# Mutating a nanobody against an Orientia tetratricopeptide repeat protein

The surface this nanobody covers is mostly helical, with hydrophobic and aromatic side chains set among polar ones. It belongs to a tetratricopeptide repeat protein from Orientia tsutsugamushi, and the sequence here may be just one domain. Every structure and binding outcome below comes from computation, not experiment.

Target: MFKYRPDFLDAYNNKGTALYILEQYQDAIENFDFDIKYQPDFSDAYNNKGIALNKLRQHQEAVESCNLAIKYDSDNVYAYQLANELAKKIKKSNLRIITD

Starting nanobody: QVQLQESGGGLVMTGGSLRLSCAVSGRSLDFYDMAWFRQAPGKEREFVSGMYIIFGSTYSADSVKDRFTISRDKTKNTVYLQMNSLKPEDTAVYYCAAMDPFSGSGLFREENMAYWGQGTQVTVSS

Numbering runs sequentially along each chain and follows no antibody scheme. At the start, the binder's CDR3 lays F102 against the target's T17, Y20, I21 and N48, while its backbone hydrogen-bonds to D44, N48, V77 and Y78. From CDR1, F31 meets target I21 and D33 hydrogen-bonds to Y78. From CDR2, Y52, I54 and F55 cover target I51, Y78, Q81, L82 and E85.

Each mutant is built on the best design so far and compared with it. Mutations always refer to the binder.

## S105G

S105G, in CDR3, is predicted to impair binding. Position 105 makes a main-chain hydrogen bond with the target's V77 backbone, and glycine keeps it. The loss shows up nearby, where the binder's F102 leaves target I21. Removing the side chain may let the loop settle differently in this background. Serine stays.

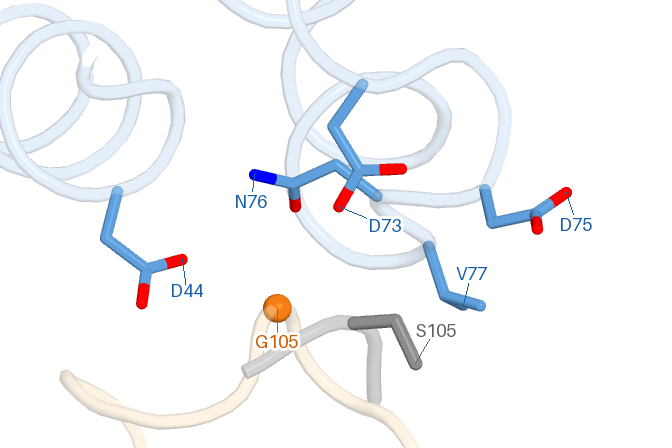
S105G near target D44, D73 and V77, with the old side chain gray, the new one orange and target residues blue. Only one of the repeated predictions is pictured each time, with dashes for its possible hydrogen bonds; the text goes by what most predictions agree on, which may be fewer bonds.

## D33M/S57L/S105F

Combining D33M, S57L and S105F is predicted to impair binding severely. The mutant cannot be placed reliably on the target, so only the old contacts guide us. Methionine cannot reproduce the hydrogen bond from D33 to target Y78, and phenylalanine adds bulk where CDR3 runs against the V77 backbone. S57 only grazed Q81. The damage cannot be assigned to one mutation, and all are dropped.

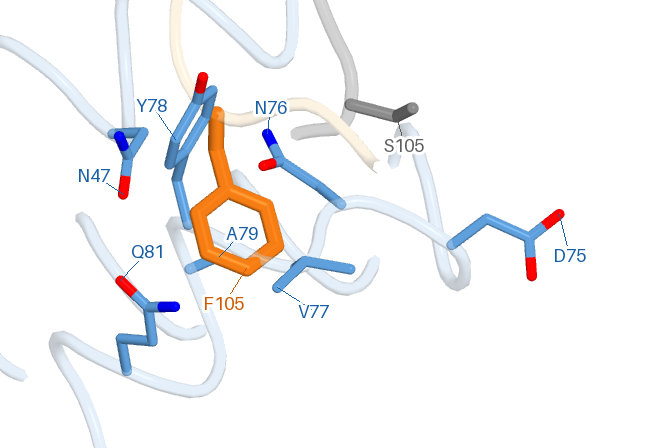
S105F overlaid on the earlier design's pose, near target N76, V77 and Y78.

## G104N

On its own, G104N is predicted to impair binding. This CDR3 position holds target D44 through its backbone with either residue. Elsewhere the interface rearranges: the binder's I53 and I54 reach I21 and Y20, and F102 gains a backbone hydrogen bond to N13. However, F102 leaves I21, and target Y78 loses its packing with D33 and its hydrogen bond to the D100 backbone. The trade appears unfavorable, and G104 remains.

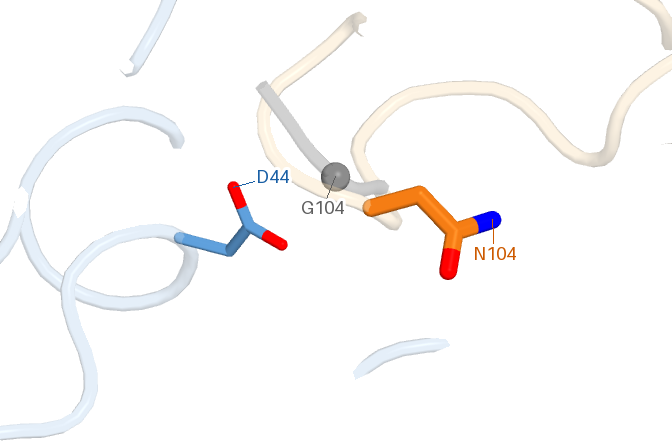
G104N beside target D44.

## P101L/G104N/S105G

With P101L, G104N and S105G together, binding is predicted to improve. Proline at 101 only brushed target Y78, whereas leucine lies against T17 and I21, a good match for a flexible hydrophobic side chain. N104 retains the backbone bond to D44, and G105 now bonds to both D44 and V77. The binder's F102 gains contact with target F32 and a backbone bond to N13, and I54 reaches Y20. The D100 backbone bond to Y78 is lost.

F102 again leaves I21, but this time L101 covers it. That may explain why two individually unfavorable mutations work here, although P101L is never tested alone. This mutant becomes the best design so far.

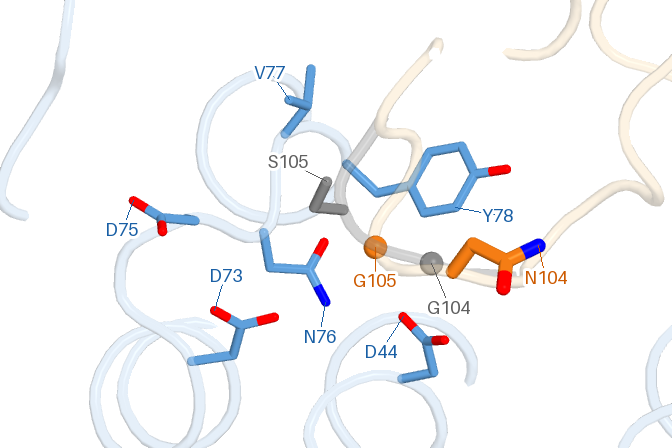
S105G and G104N with target D44, V77 and Y78.

## L107K

The single mutation L107K is predicted to improve binding. Leucine at this CDR3 position rested against target V77. Lysine instead forms a salt bridge with D73 and lies along D75, both in an acidic target loop. A long, positively charged side chain suits that patch, and the charge pairing probably outweighs the lost hydrophobic contact. K107 is carried forward.

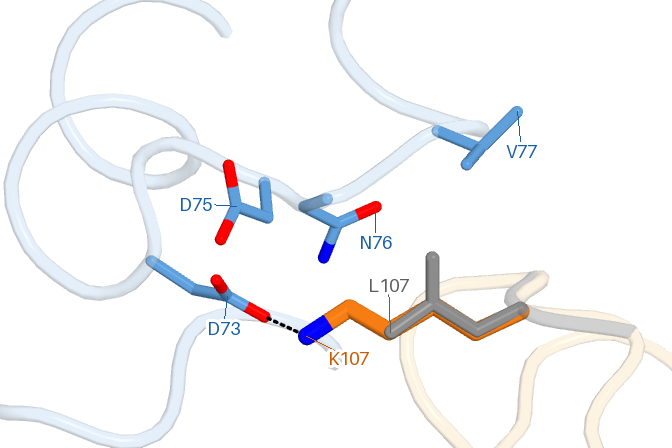
L107K beside target D73, D75 and V77.

## N104F/G105S/G106S/E111K

A large impairment of binding is predicted for N104F/G105S/G106S/E111K, all in CDR3. Positions 104 and 105 give up their backbone bonds to target D44 and V77. S105 hydrogen-bonds to D73 instead, and the K107 salt bridge disappears. S106 makes only glancing contact, and position 111 stays off the target.

Target Y78 also changes partners, leaving the backbone of F102 and S103 for that of I53 and I54 in CDR2. The CDR3 hydrogen-bond network seems to have come apart, and the mutant is set aside.

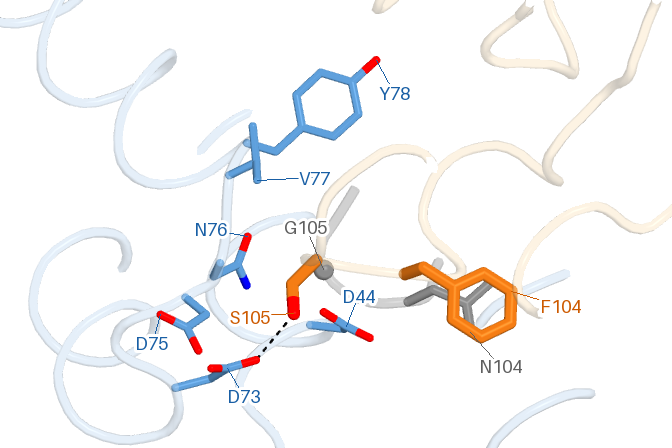
G105S and N104F near target D44, D73 and V77.

## I53T/I54V/D100K/F108L

The set I53T/I54V/D100K/F108L is predicted to improve binding. In CDR2, V54 keeps the contact with target I51 but no longer reaches Y20. Position 100 in CDR3 skims Y78 as either aspartate or lysine, and positions 53 and 108 have no persistent target contact before or after. The visible gain is that the binder's D33 settles against Y78 again.

These contacts do little to explain the result, and no single mutation can take the credit. All four enter the best design so far.

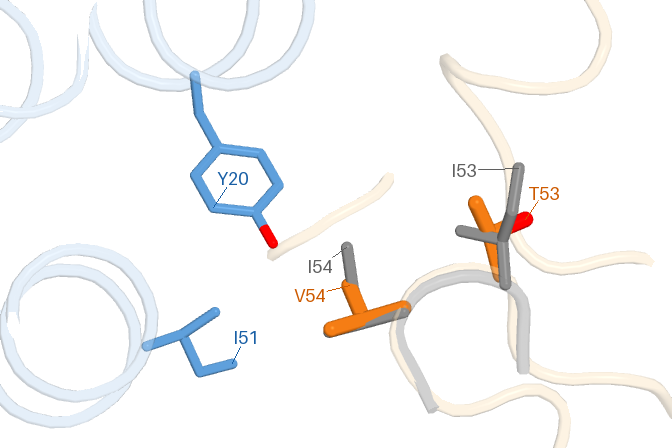
I54V and I53T near target Y20 and I51.

## F55N/F102M/G106Y

F55N/F102M/G106Y is predicted to impair binding greatly, and it yields no dependable complex. Two well-engaged rings go at once: F55 from target Q81, L82 and E85, and F102 from the pocket lined by T17, Y20, F32, N48 and I51. Tyrosine also adds bulk at 106, close to V77 and Y78. Any of these could contribute, and none is kept.

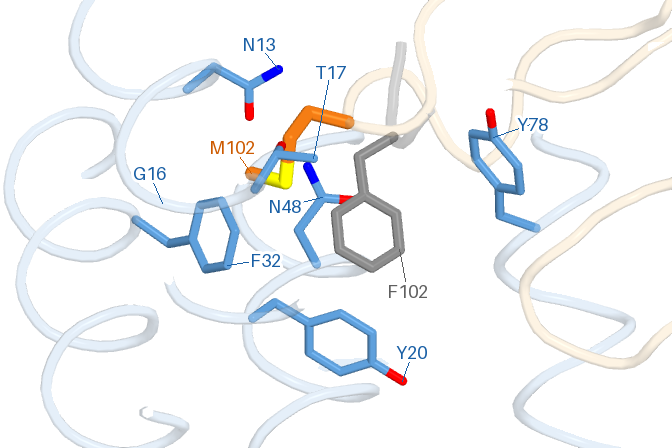
F102M superimposed on the earlier design's pose, among target T17, Y20, F32 and N48.

## F102L

F102L leaves predicted binding essentially unchanged. Leucine keeps the contacts with target T17 and N48 and the backbone bonds to N48 and Y78, and it also leans against Y78. It gives up Y20, F32, I51 and the bond to N13.

That is a lot of contact to lose at no apparent cost. It suggests that a hydrophobic side chain and a well-placed backbone matter more here than the ring itself. With nothing gained, F102 stays.

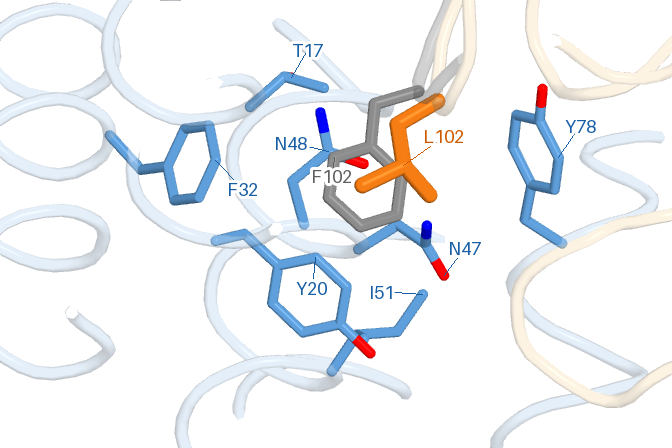
F102L among target T17, Y20, F32, N48 and Y78.

## F31V/V54P/F55Y/G106S

For F31V/V54P/F55Y/G106S, the prediction is sharply impaired binding. Locally the changes look mild. V31 keeps target I21 but loses A18, P54 still meets I51, Y55 adds a hydrogen bond to N54 while retaining the old contacts, and S106 touches V77.

The larger disturbance is in unmutated CDR3 residues. L101 moves from T17 and I21 to Y20, and F102 loses its backbone bond to N48. That displacement may outweigh the new hydrogen bond, and the mutant is discarded.

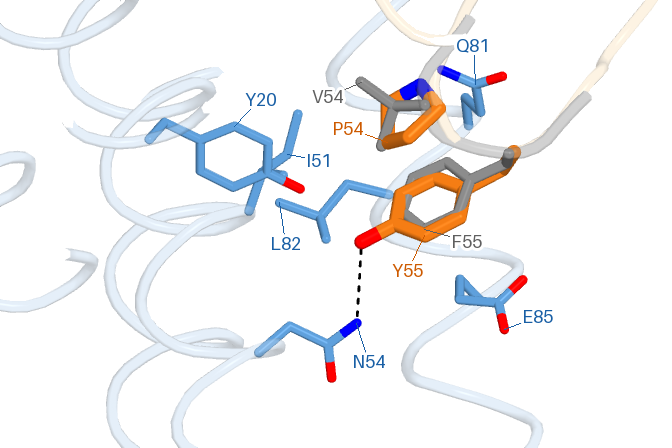
F55Y and V54P with target I51, N54, Q81, L82 and E85.

## K100G/N104G/G105S/K107P

Changing CDR3 by K100G/N104G/G105S/K107P is predicted to impair binding substantially. G100 has no lasting target contact, and positions 104 and 105 lose their bonds to D44. S105 keeps the V77 bond and engages N47 and Y78. Proline at 107 sits against V77 and cannot replace the salt bridge to D73.

Target Y78 again trades the backbone of F102 and S103 for that of CDR2. The new bonds apparently do not make up for the old ones, so the best design so far stands.

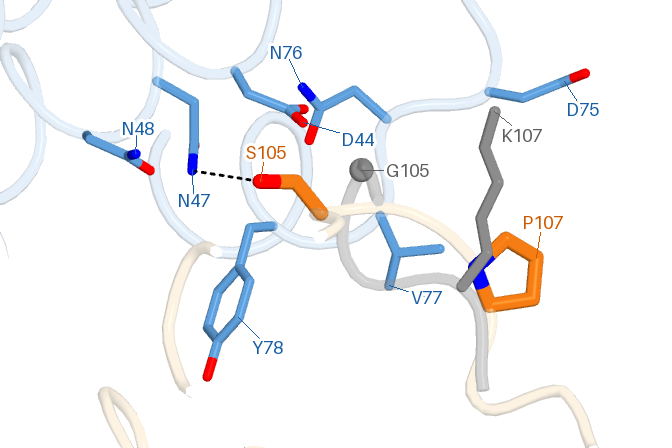
G105S and K107P near target D44, N47, V77 and Y78.

## D33W/V54F/F102T

D33W/V54F/F102T is predicted to impair binding heavily. No trustworthy binding mode emerges. Tryptophan replaces the small aspartate that hydrogen-bonded to target Y78, phenylalanine enlarges the residue facing I51, and threonine leaves a short, polar side chain for the pocket around T17 and Y20. Crowding and an underfilled pocket are both plausible causes. None of the mutations is retained.

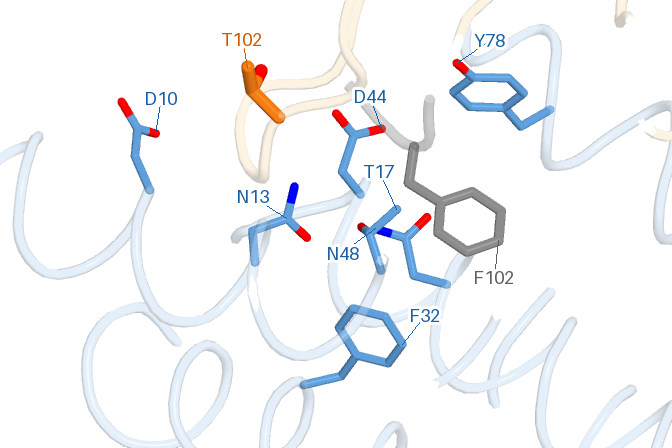
F102T placed on the earlier design's pose, near target T17, F32, N48 and Y78.

## F55L/M99E/L101I/G106Y

Binding is predicted to be strongly impaired by F55L/M99E/L101I/G106Y. I101 preserves the contacts with target T17 and I21, but the nanobody shifts as a whole. L55 keeps Q81 and L82 while exchanging E85 for Y78, E99 loses the faint contact methionine had with Y78, and Y106 lies against D75 and N76.

The binder's D33 lets go of Y78 entirely, and Y52 leaves V77. Making room for tyrosine at 106 could drive the shift, though this mutant cannot show that. It is not carried forward.

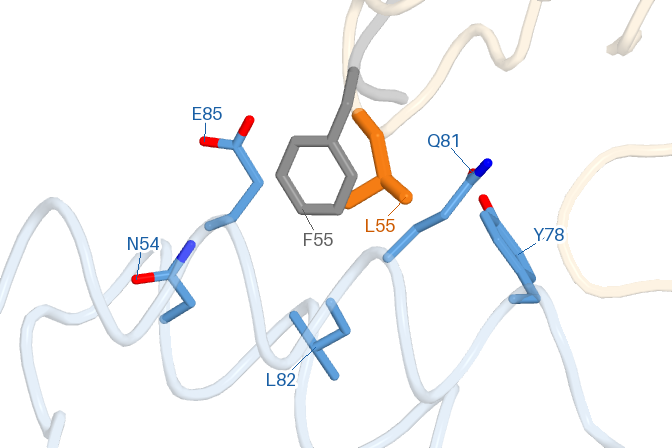
F55L beside target Y78, Q81, L82 and E85.

## F31W/Y52P/F102W

F31W/Y52P/F102W is predicted to impair binding by a wide margin. W31 keeps target A18 and I21, and W102 occupies the same pocket as phenylalanine, adding packing with Y78 but losing the backbone bond to N13. The most obvious loss is in CDR2, where Y52 spanned V77, Y78 and Q81 and proline only grazes Q81. Y52P is therefore a reasonable suspect, though the tryptophans are not cleared. All three are dropped.

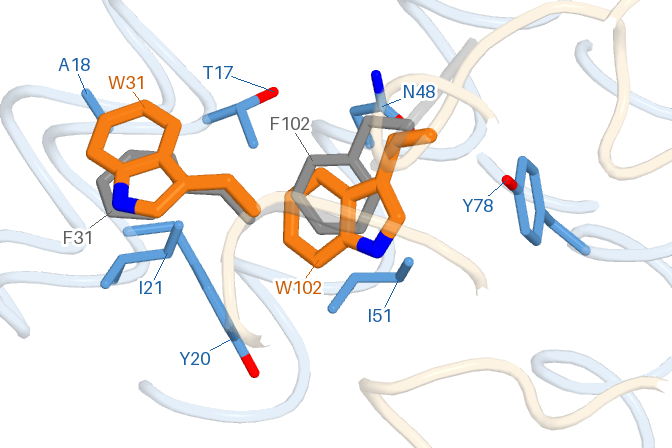
F102W and F31W with target T17, A18, Y20, I21 and N48.

## D30I/F31D/Y52P/G105P

D30I/F31D/Y52P/G105P is predicted to impair binding drastically. Its placement is too uncertain to read new contacts. D30 was peripheral, but F31D puts a charge where a ring covered the target's hydrophobic A18 and I21, and Y52P removes another interface ring. Proline at 105 lacks a backbone NH and restricts a segment that bonded to D44 and V77. Several causes are possible, and the mutant goes no further.

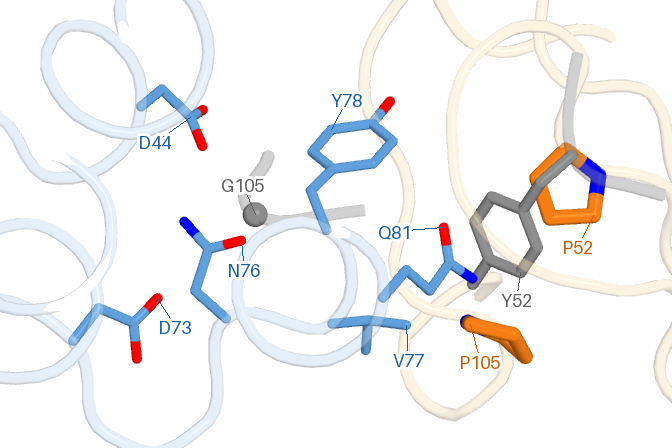
G105P and Y52P overlaid on the earlier design's pose, near target D44, V77, Y78 and Q81.

## G106R

G106R alone is predicted to impair binding severely. Glycine made only slight contact with target V77 and Y78, whereas arginine forms a salt bridge with D44, hydrogen-bonds to N48 and lies against Y78.

Those attractive contacts come with losses along the CDR3 backbone. F102 and S103 release Y78, which bonds to the binder's V54 instead, and G105 releases V77. Glycine probably matters because its small size and conformational freedom let the neighboring backbone reach the target. That fits the poor predictions for every mutant with serine or tyrosine here, although those carry other mutations. G106 is kept.

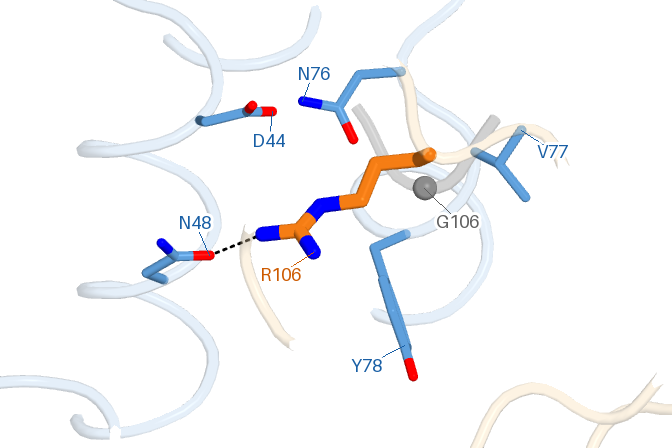
G106R among target D44, N48, V77 and Y78.

## Y52V

Y52V is predicted to impair binding. Valine in CDR2 still reaches target Y78 but not V77 or Q81. Other binder residues partly fill in: Y59 meets V77, S57 hydrogen-bonds to Q81, and F55 touches I51. They seem not to replace one broad ring spanning that stretch of helix, and tyrosine remains.

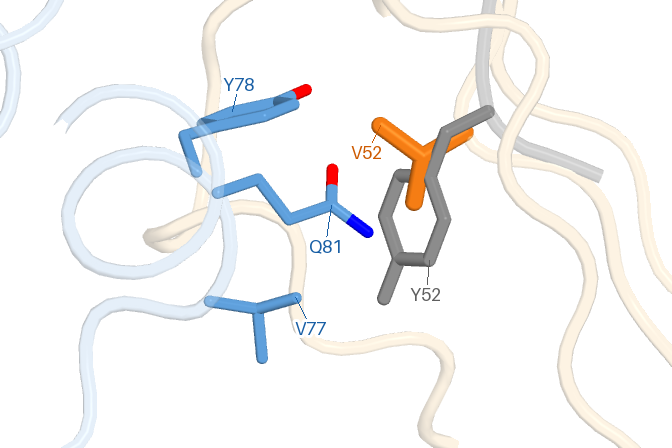
Y52V facing target V77, Y78 and Q81.

## What the target wants from a binder

The best design overall carries I53T/I54V/D100K/P101L/G104N/S105G/L107K/F108L. It is predicted to bind far better than the starting nanobody, and its interface is modelled with confidence.

Final nanobody: QVQLQESGGGLVMTGGSLRLSCAVSGRSLDFYDMAWFRQAPGKEREFVSGMYTVFGSTYSADSVKDRFTISRDKTKNTVYLQMNSLKPEDTAVYYCAAMKLFSNGGKLREENMAYWGQGTQVTVSS

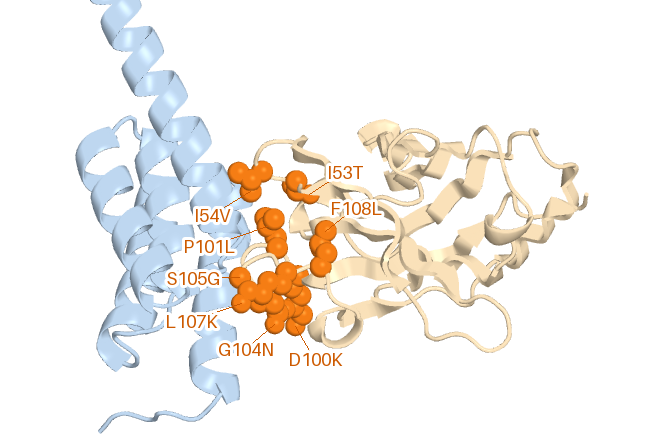
The final complex, with the target pale blue, the binder pale orange and side chains that differ from the start as orange spheres.

The predictions favor a CDR3 whose backbone, from 102 to 105, hydrogen-bonds to target N13, N48, Y78, D44 and V77. Glycine at 106 appears to support this arrangement, while N104 and G105 are favored only in combination, alongside L101. The loop's side chains supply leucine at 101 for target T17 and I21, a hydrophobic residue at 102, where phenylalanine and leucine perform alike, and lysine at 107 for the acidic D73 and D75.

Around that loop, the predictions favor the ring of binder Y52 across target V77, Y78 and Q81. The best design also keeps D33 bonded to Y78, F31 over A18 and I21, V54 against I51, and F55 over Q81, L82 and E85, though these positions are only ever changed in groups.

The predictions argue against shrinking Y52, adding bulk at 106, and combinations that break the CDR3 backbone bonds to Y78 or pull L101 off its patch. On this surface, even a new salt bridge is predicted to be a poor trade when it displaces the backbone hydrogen bonds around it.